The target is a NUDIX hydrolase from Bacillota.

Target sequence: MAREIVDDGYSKRTRAFARDGVDPETGEEICAGGVVCYQGKIVALRRKNGVWLMPKGHVDPGETLEEAARREVKEETGLSVCLGPKLGETAYSFVEGGKRHKKRVHWFYMEARGGELQPEEEMFTAVRLLNGDELDVLSFPADREIAERALVVKACKEG

Starting minibinder sequence: NKIYEMMFDMLMRELEMLNKMGEEVAQELNKVADSGDKSEESRREKEMLKMMATTLEKMIAQVSQQIEEVEKIMEALQ

Computed backbone of the complex, before any changes:
Amino acid sequence: MAREIVDDGYSKRTRAFARDGVDPETGEEICAGGVVCYQGKIVALRRKNGVWLMPKGHVDPGETLEEAARREVKEETGLSVCLGPKLGETAYSFVEGGKRHKKRVHWFYMEARGGELQPEEEMFTAVRLLNGDELDVLSFPADREIAERALVVKACKEG
Amino acid sequence: NKIYEMMFDMLMRELEMLNKMGEEVAQELNKVADSGDKSEESRREKEMLKMMATTLEKMIAQVSQQIEEVEKIMEALQ
Repeated sequence: MAREIVDDGYSKRTRAFARDGVDPETGEEICAGGVVCYQGKIVALRRKNGVWLMPKGHVDPGETLEEAARREVKEETGLSVCLGPKLGETAYSFVEGGKRHKKRVHWFYMEARGGELQPEEEMFTAVRLLNGDELDVLSFPADREIAERALVVKACKEG
Repeated sequence: NKIYEMMFDMLMRELEMLNKMGEEVAQELNKVADSGDKSEESRREKEMLKMMATTLEKMIAQVSQQIEEVEKIMEALQ
């Protein structure tokens, strides 16, 4: 799994997706998400198929990447966040229904500032708070690399 | 032409298979982690599955790039 995974949540979103969120030069569907630090730990969500991810989703028409990342975190975890620096991007491809999808996710460091941690129940079956030595719980190597960058940012901000 | 269309179809099927394999590896990693087994056997299985996941990510990127190259050729022939 390399991790350009196909799942029910992604499938529903892409089947309903308007083309205005696609990079015209690359054909990539543009997404944003966050590595959310909550109570000193990183928020991970488990989908129905058993994989563990960080919150992310498609950028809506008219949103900035930052607005989309904040909105997706709120929708998927219930948390309101303060945005920190951009951590990087991941890109992946998959085939569904005979059609190739290319996604690019823009990742931001985030600190939770409010809300109650409640995973969105239609998409996720569990939530877990990961210590820095538990990042291998995340199912995909690319996601682990992004989360490792967040630990560096977190360490630099803690003083 | 038809050769490039056949290559495209083959690469698309390969990408789909790699996507499915990657999902299965992730699910197996979760099963091993959830078992709570701390034996050396379990640790080695987990490490093997992580290595498989990394290899699959690289293979998917390579196949995706090959699909893009074939697409460019097919588009130029139109």

All the structures and binding effects described here were predicted by computation, and none was measured.

## Ala33 to Leu

The first mutant changed Ala33 to Leu in the binder's first helix, where the alanine had no lasting contact with the target. Predicted binding improved, and this became the working design. The leucine reached the target's Asp136 and Val137, and binder Lys46 gained a salt bridge to Asp136. The larger side chain probably filled a space that a methyl group could not span.

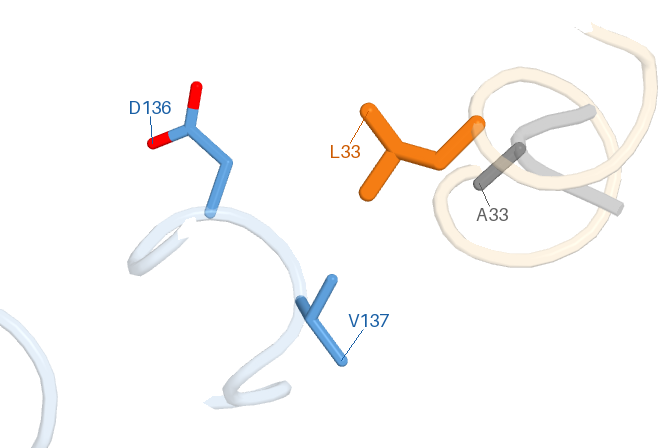
Ala33 to Leu beside target Asp136 and Val137, with the old side chain gray, the new one orange and the target's residues blue. Only one of the repeated predictions is pictured each time, with dashes for its possible hydrogen bonds; the discussion ignores those that don't recur across predictions.

## Glu57 to Tyr

Glu57, in the binder's second helix, lay against target Pro141 and hydrogen-bonded to the backbone of Ala142. Tyrosine here was predicted to leave the binder less able to bind, so glutamate stayed. The ring met target Ser139, Phe140 and Pro141, but the Ala142 bond disappeared and the pose shifted, breaking other contacts such as the bond from binder Asn19 to target Ser93. The contacts made in the new pose apparently did not repay those losses.

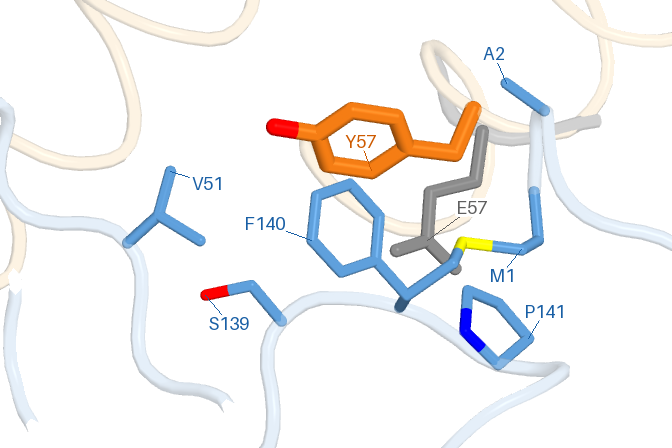
Glu57 to Tyr near target Ser139, Phe140 and Pro141, with the old binder laid onto the new pose.

## Lys46 to Arg

Lys46 to Arg altered a second-helix residue of the binder that formed a salt bridge with target Asp136. The computed verdict was neutral, and lysine was retained. Arginine found no stable partner on the target, which suggests that this salt bridge had been worth little.

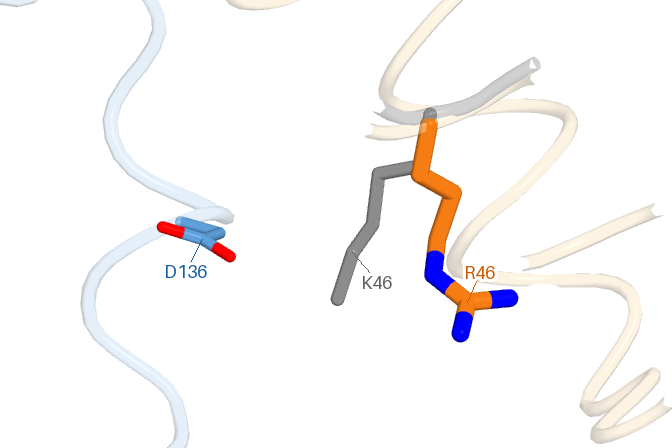
Lys46 to Arg, shown with target Asp136.

## Gln27 to Leu

On the binder's first helix, Gln27 hydrogen-bonded to the backbone of target Asn49. Changing it to leucine helped predicted binding, and the mutation joined Leu33 in the working design. Leucine gave up the bond and settled against Gly50 in the target, while binder Met12 picked up target Lys99. Glycine leaves its backbone accessible, and a close fit there may have been worth more than the hydrogen bond.

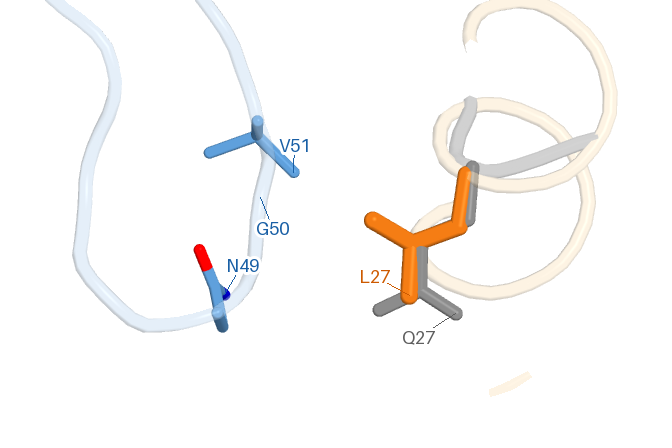
Gln27 to Leu beside target Asn49, Gly50 and Val51.

## Glu57 to Asp

Glu57 to Asp shortened the binder side chain that touched target Pro141 and bonded to the Ala142 backbone. Modelled binding was sharply reduced, and the mutant was dropped. Aspartate made neither contact and touched target Ala2 instead. Since the charge was unchanged, reach seems to be what mattered: of the residues tried here, only glutamate made the bond to Ala142.

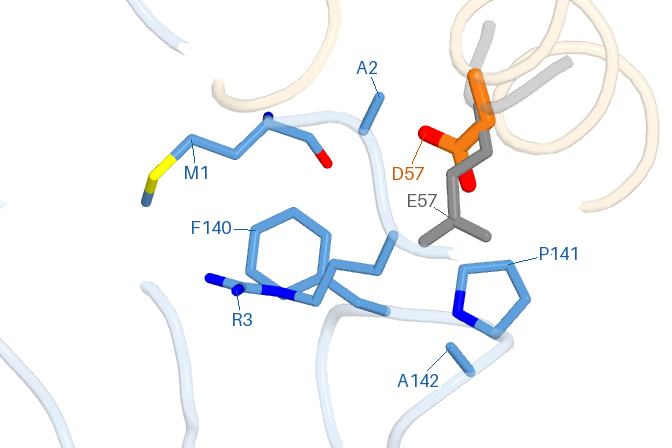
Glu57 to Asp, with target residues including Ala2, Pro141 and Ala142.

## Ser64 to Asp

Ser64, in the binder's second helix, hydrogen-bonded to Ser93 on a target strand. The aspartate mutant was expected to bind about as well, and it was not carried forward. Asp64 kept the bond and added a salt bridge to target Arg100, but binder Glu68 lost its own bridge to that arginine, as did binder Lys46 to target Asp136. The gains and losses may simply have cancelled.

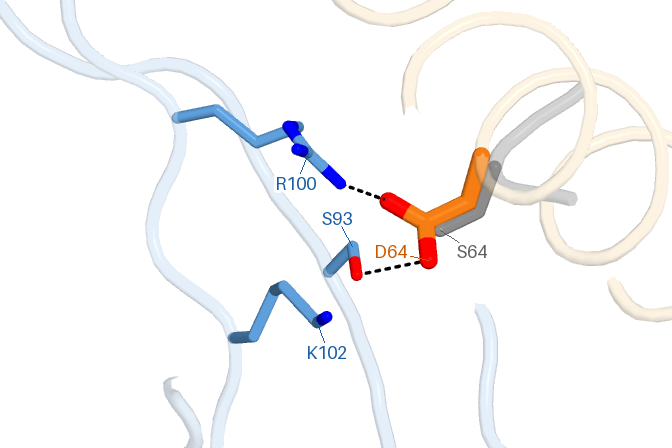
Ser64 to Asp among target Ser93, Arg100 and Lys102.

## Glu68 to Asp

A turn further along the binder helix, Glu68 formed salt bridges with target Arg100 and Lys102. For Glu68 to Asp the predicted verdict was favorable, and the working design took it on alongside Leu27 and Leu33. Aspartate held the same bridges, and binder Ser64 gained a backbone hydrogen bond with Arg100. Perhaps the shorter, less flexible side chain allowed a closer fit at no cost in charge pairing.

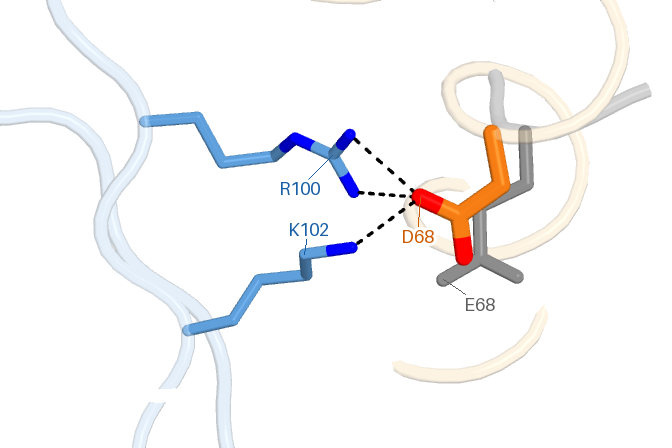
Glu68 to Asp, shown with target Arg100 and Lys102.

## Ser35 to Ala

Ser35 to Ala removed a hydroxyl from the binder's first helix, at a position with no persistent target contact. The change was neutral for computed binding and was left out. Alanine did not engage the target either, as one would expect of a site outside the interface.

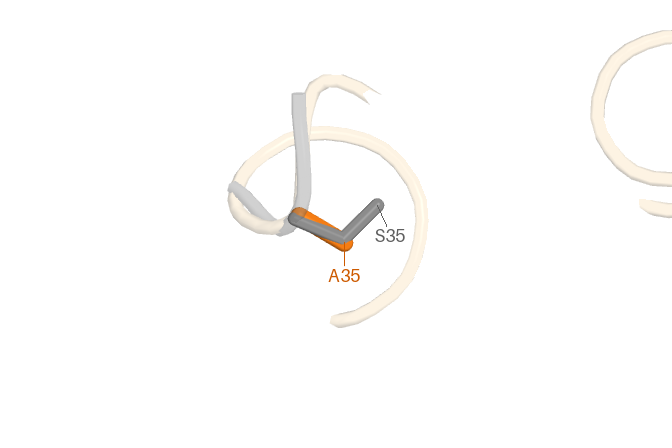
Ser35 to Ala, with no target residue near enough to be drawn.

## Leu15 to Ser

Leu15, in the binder's first helix, rested against target Val95 and Arg100. With serine in its place, predicted binding fell steeply, so leucine remained. Serine touched only Val95, the pose shifted, and binder Asn19 lost its bonds to the backbone of target Ser93 and Val95. New bonds from binder Glu16 to target Gly97 and Gly98 did not compensate. Leucine's nonpolar bulk probably helps seat the helix on these strands.

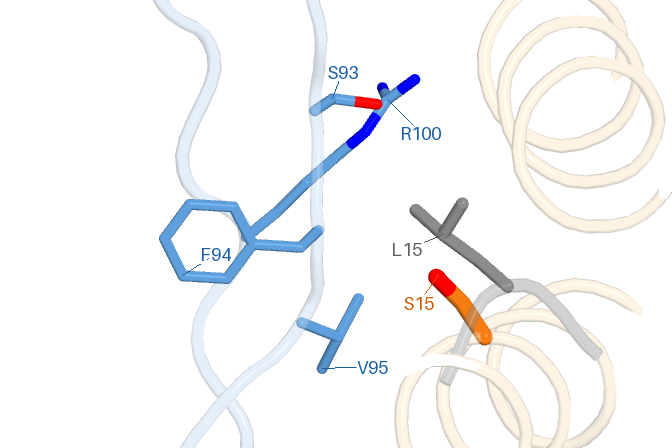
Leu15 to Ser beside target Ser93, Phe94, Val95 and Arg100.

## Glu71 to Phe

Glu71, toward the end of the binder's second helix, made a salt bridge with target Arg100. Phenylalanine was predicted to leave the binder about as able to bind, and it was not adopted. The ring had no regular contact with the target, though binder Glu23 now touched target Asn49. The bridge looks dispensable, possibly because binder Asp68 already paired with Arg100.

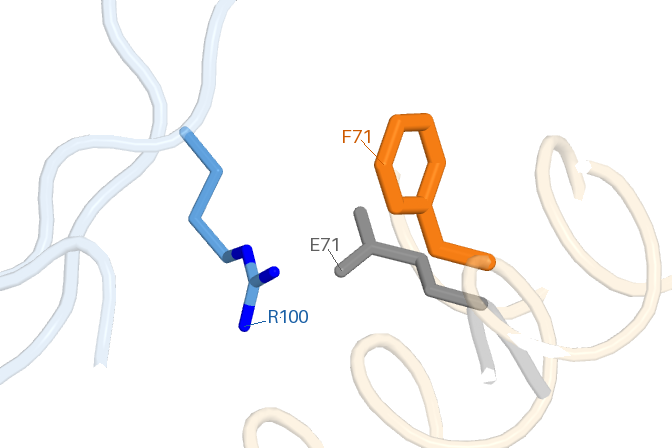
Glu71 to Phe, shown with target Arg100.

## Leu27 to Asn

Leu27 to Asn put an amide where the binder's leucine lay against target Gly50. The modelled verdict was neutral, and the working design kept leucine. Asparagine preserved the Gly50 contact and also bonded to the backbone of target Asn49, as glutamine had. Leucine and asparagine thus shared a contact that glutamine lacked, which points to the fit against Gly50 mattering more than hydrophobicity.

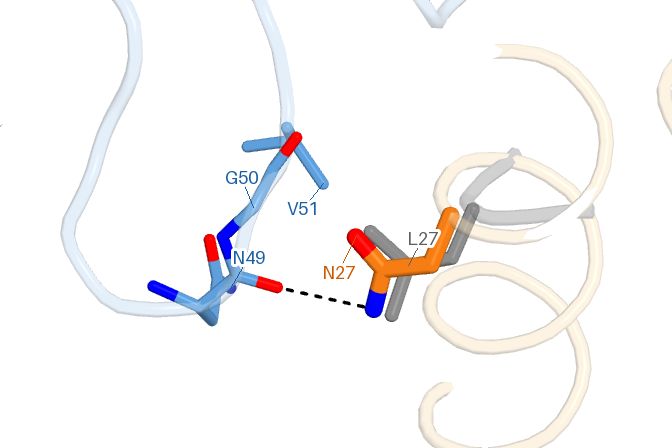
Leu27 to Asn beside target Asn49, Gly50 and Val51.

## Leu15 to His

Leu15 to His placed a polar ring at the binder position that contacted target Val95 and Arg100. The change hurt predicted binding and was set aside. Histidine kept those neighbors, reached target Phe94 and hydrogen-bonded to Ser93, yet across the interface binder Glu57 lost its bond to target Ala142. Taken with serine, this suggests a site that prefers a nonpolar side chain, where extra contacts do not cover the cost of burying a polar one.

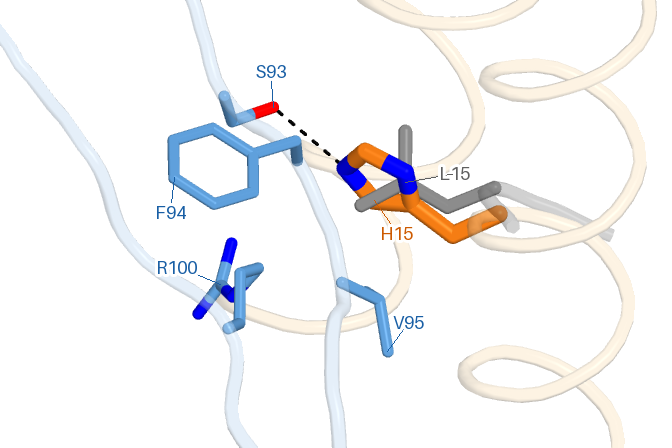
Leu15 to His among target Ser93, Phe94, Val95 and Arg100.

## Ile67 to Trp

Ile67, in the binder's second helix, leaned on target Arg100. After mutation to tryptophan, computed binding was essentially unchanged, and isoleucine stayed. The indole lay against the same arginine. Nearby, binder Met12 exchanged target Lys99 and Arg100 for Gly98, and binder Leu15 reached target Phe94, so the added bulk seems only to have redistributed the packing.

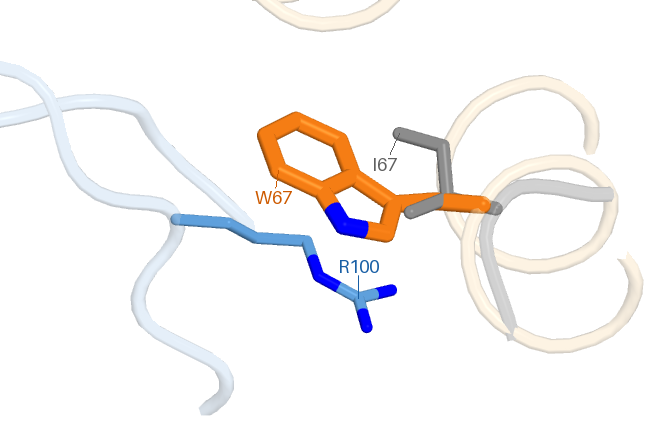
Ile67 to Trp next to target Arg100.

## Thr54 to Val

Thr54, also in the binder's second helix, only grazed target Pro141. The valine mutant was expected to bind about equally well and was not taken up. Swapping the hydroxyl for a methyl gave firmer contact with the proline, but presumably over too small an area to matter.

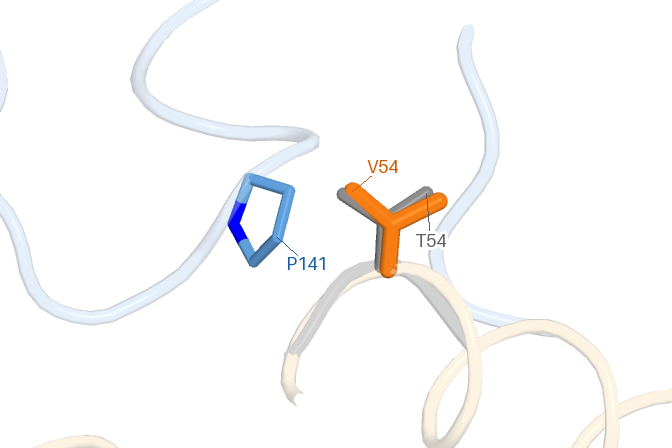
Thr54 to Val next to target Pro141.

## Asn19 to Gly

Asn19, in the binder's first helix, hydrogen-bonded to the backbone of target Ser93 and Val95 and lay against Phe94. For Asn19 to Gly the predicted verdict was neutral, and asparagine was kept. Glycine held none of these contacts, and binder Glu23 also lost a hydrogen bond to target Asn49. The contacts do not explain why so much could go at so little cost.

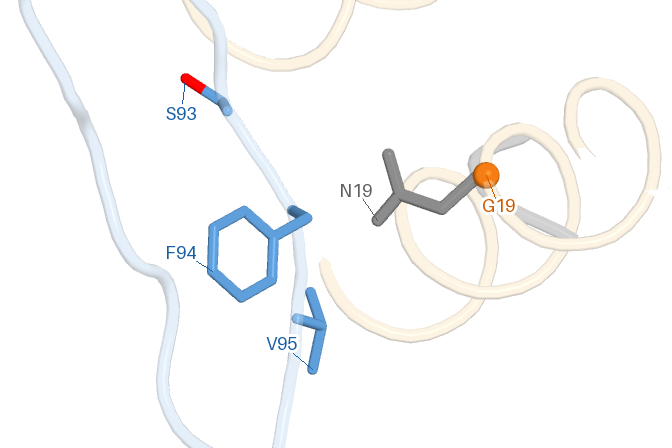
Asn19 to Gly beside target Ser93, Phe94 and Val95.

## Asn19 to Met

Asn19 to Met replaced the same binder amide, which contacted the target strand from Ser93 to Val95, with a longer nonpolar chain. This hurt modelled binding, and the working design stood. Methionine touched Phe94 but made no backbone bonds. Glycine had lost those bonds without penalty, so the likelier trouble was bulk, which may have crowded the strand or screened its polar groups from water.

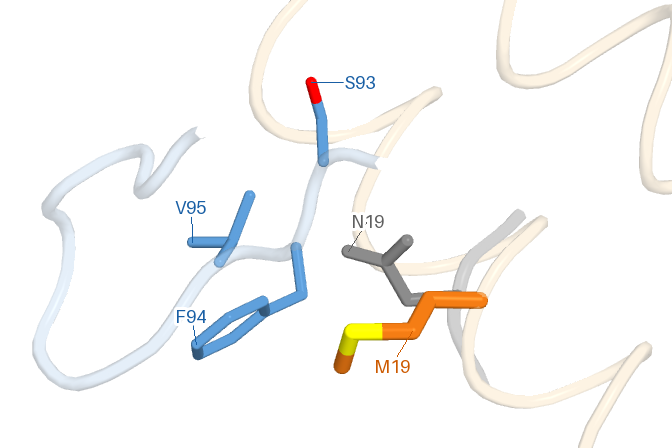
Asn19 to Met beside target Ser93, Phe94 and Val95.

## What the target wants from a binder

The best design combined Gln27 to Leu, Ala33 to Leu and Glu68 to Asp. It was predicted to bind far better than the starting design, and its interface was modelled with confidence.

Final sequence: NKIYEMMFDMLMRELEMLNKMGEEVALELNKVLDSGDKSEESRREKEMLKMMATTLEKMIAQVSQQIDEVEKIMEALQ

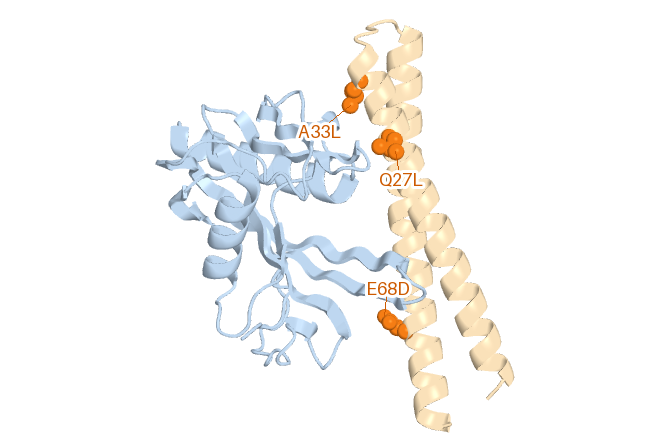
The whole final complex, with the target pale blue, the binder pale orange and the side chains that differ from the start as orange spheres.

Of the binder positions tested, 15 and 57 were the most sensitive. The predictions favor leucine at 15, against target Val95 and Arg100, and glutamate at 57, long enough to lie along target Pro141 and bond to the Ala142 backbone. They also favor leucine over alanine at 33, to reach target Asp136 and Val137, and leucine or asparagine at 27, to fit against target Gly50. At 68 they prefer the shorter acid, aspartate, opposite target Arg100 and Lys102, so the best length for an acidic side chain depends on the site.

The predictions argue against serine or histidine at binder position 15, aspartate or tyrosine at 57, and methionine at 19, where asparagine or glycine serves. The substitutions tried at 35, 46, 54, 64, 67 and 71 made little difference. On this surface, predicted binding appears to depend more on side chains of suitable size and polarity at a few positions than on adding further hydrogen bonds or salt bridges.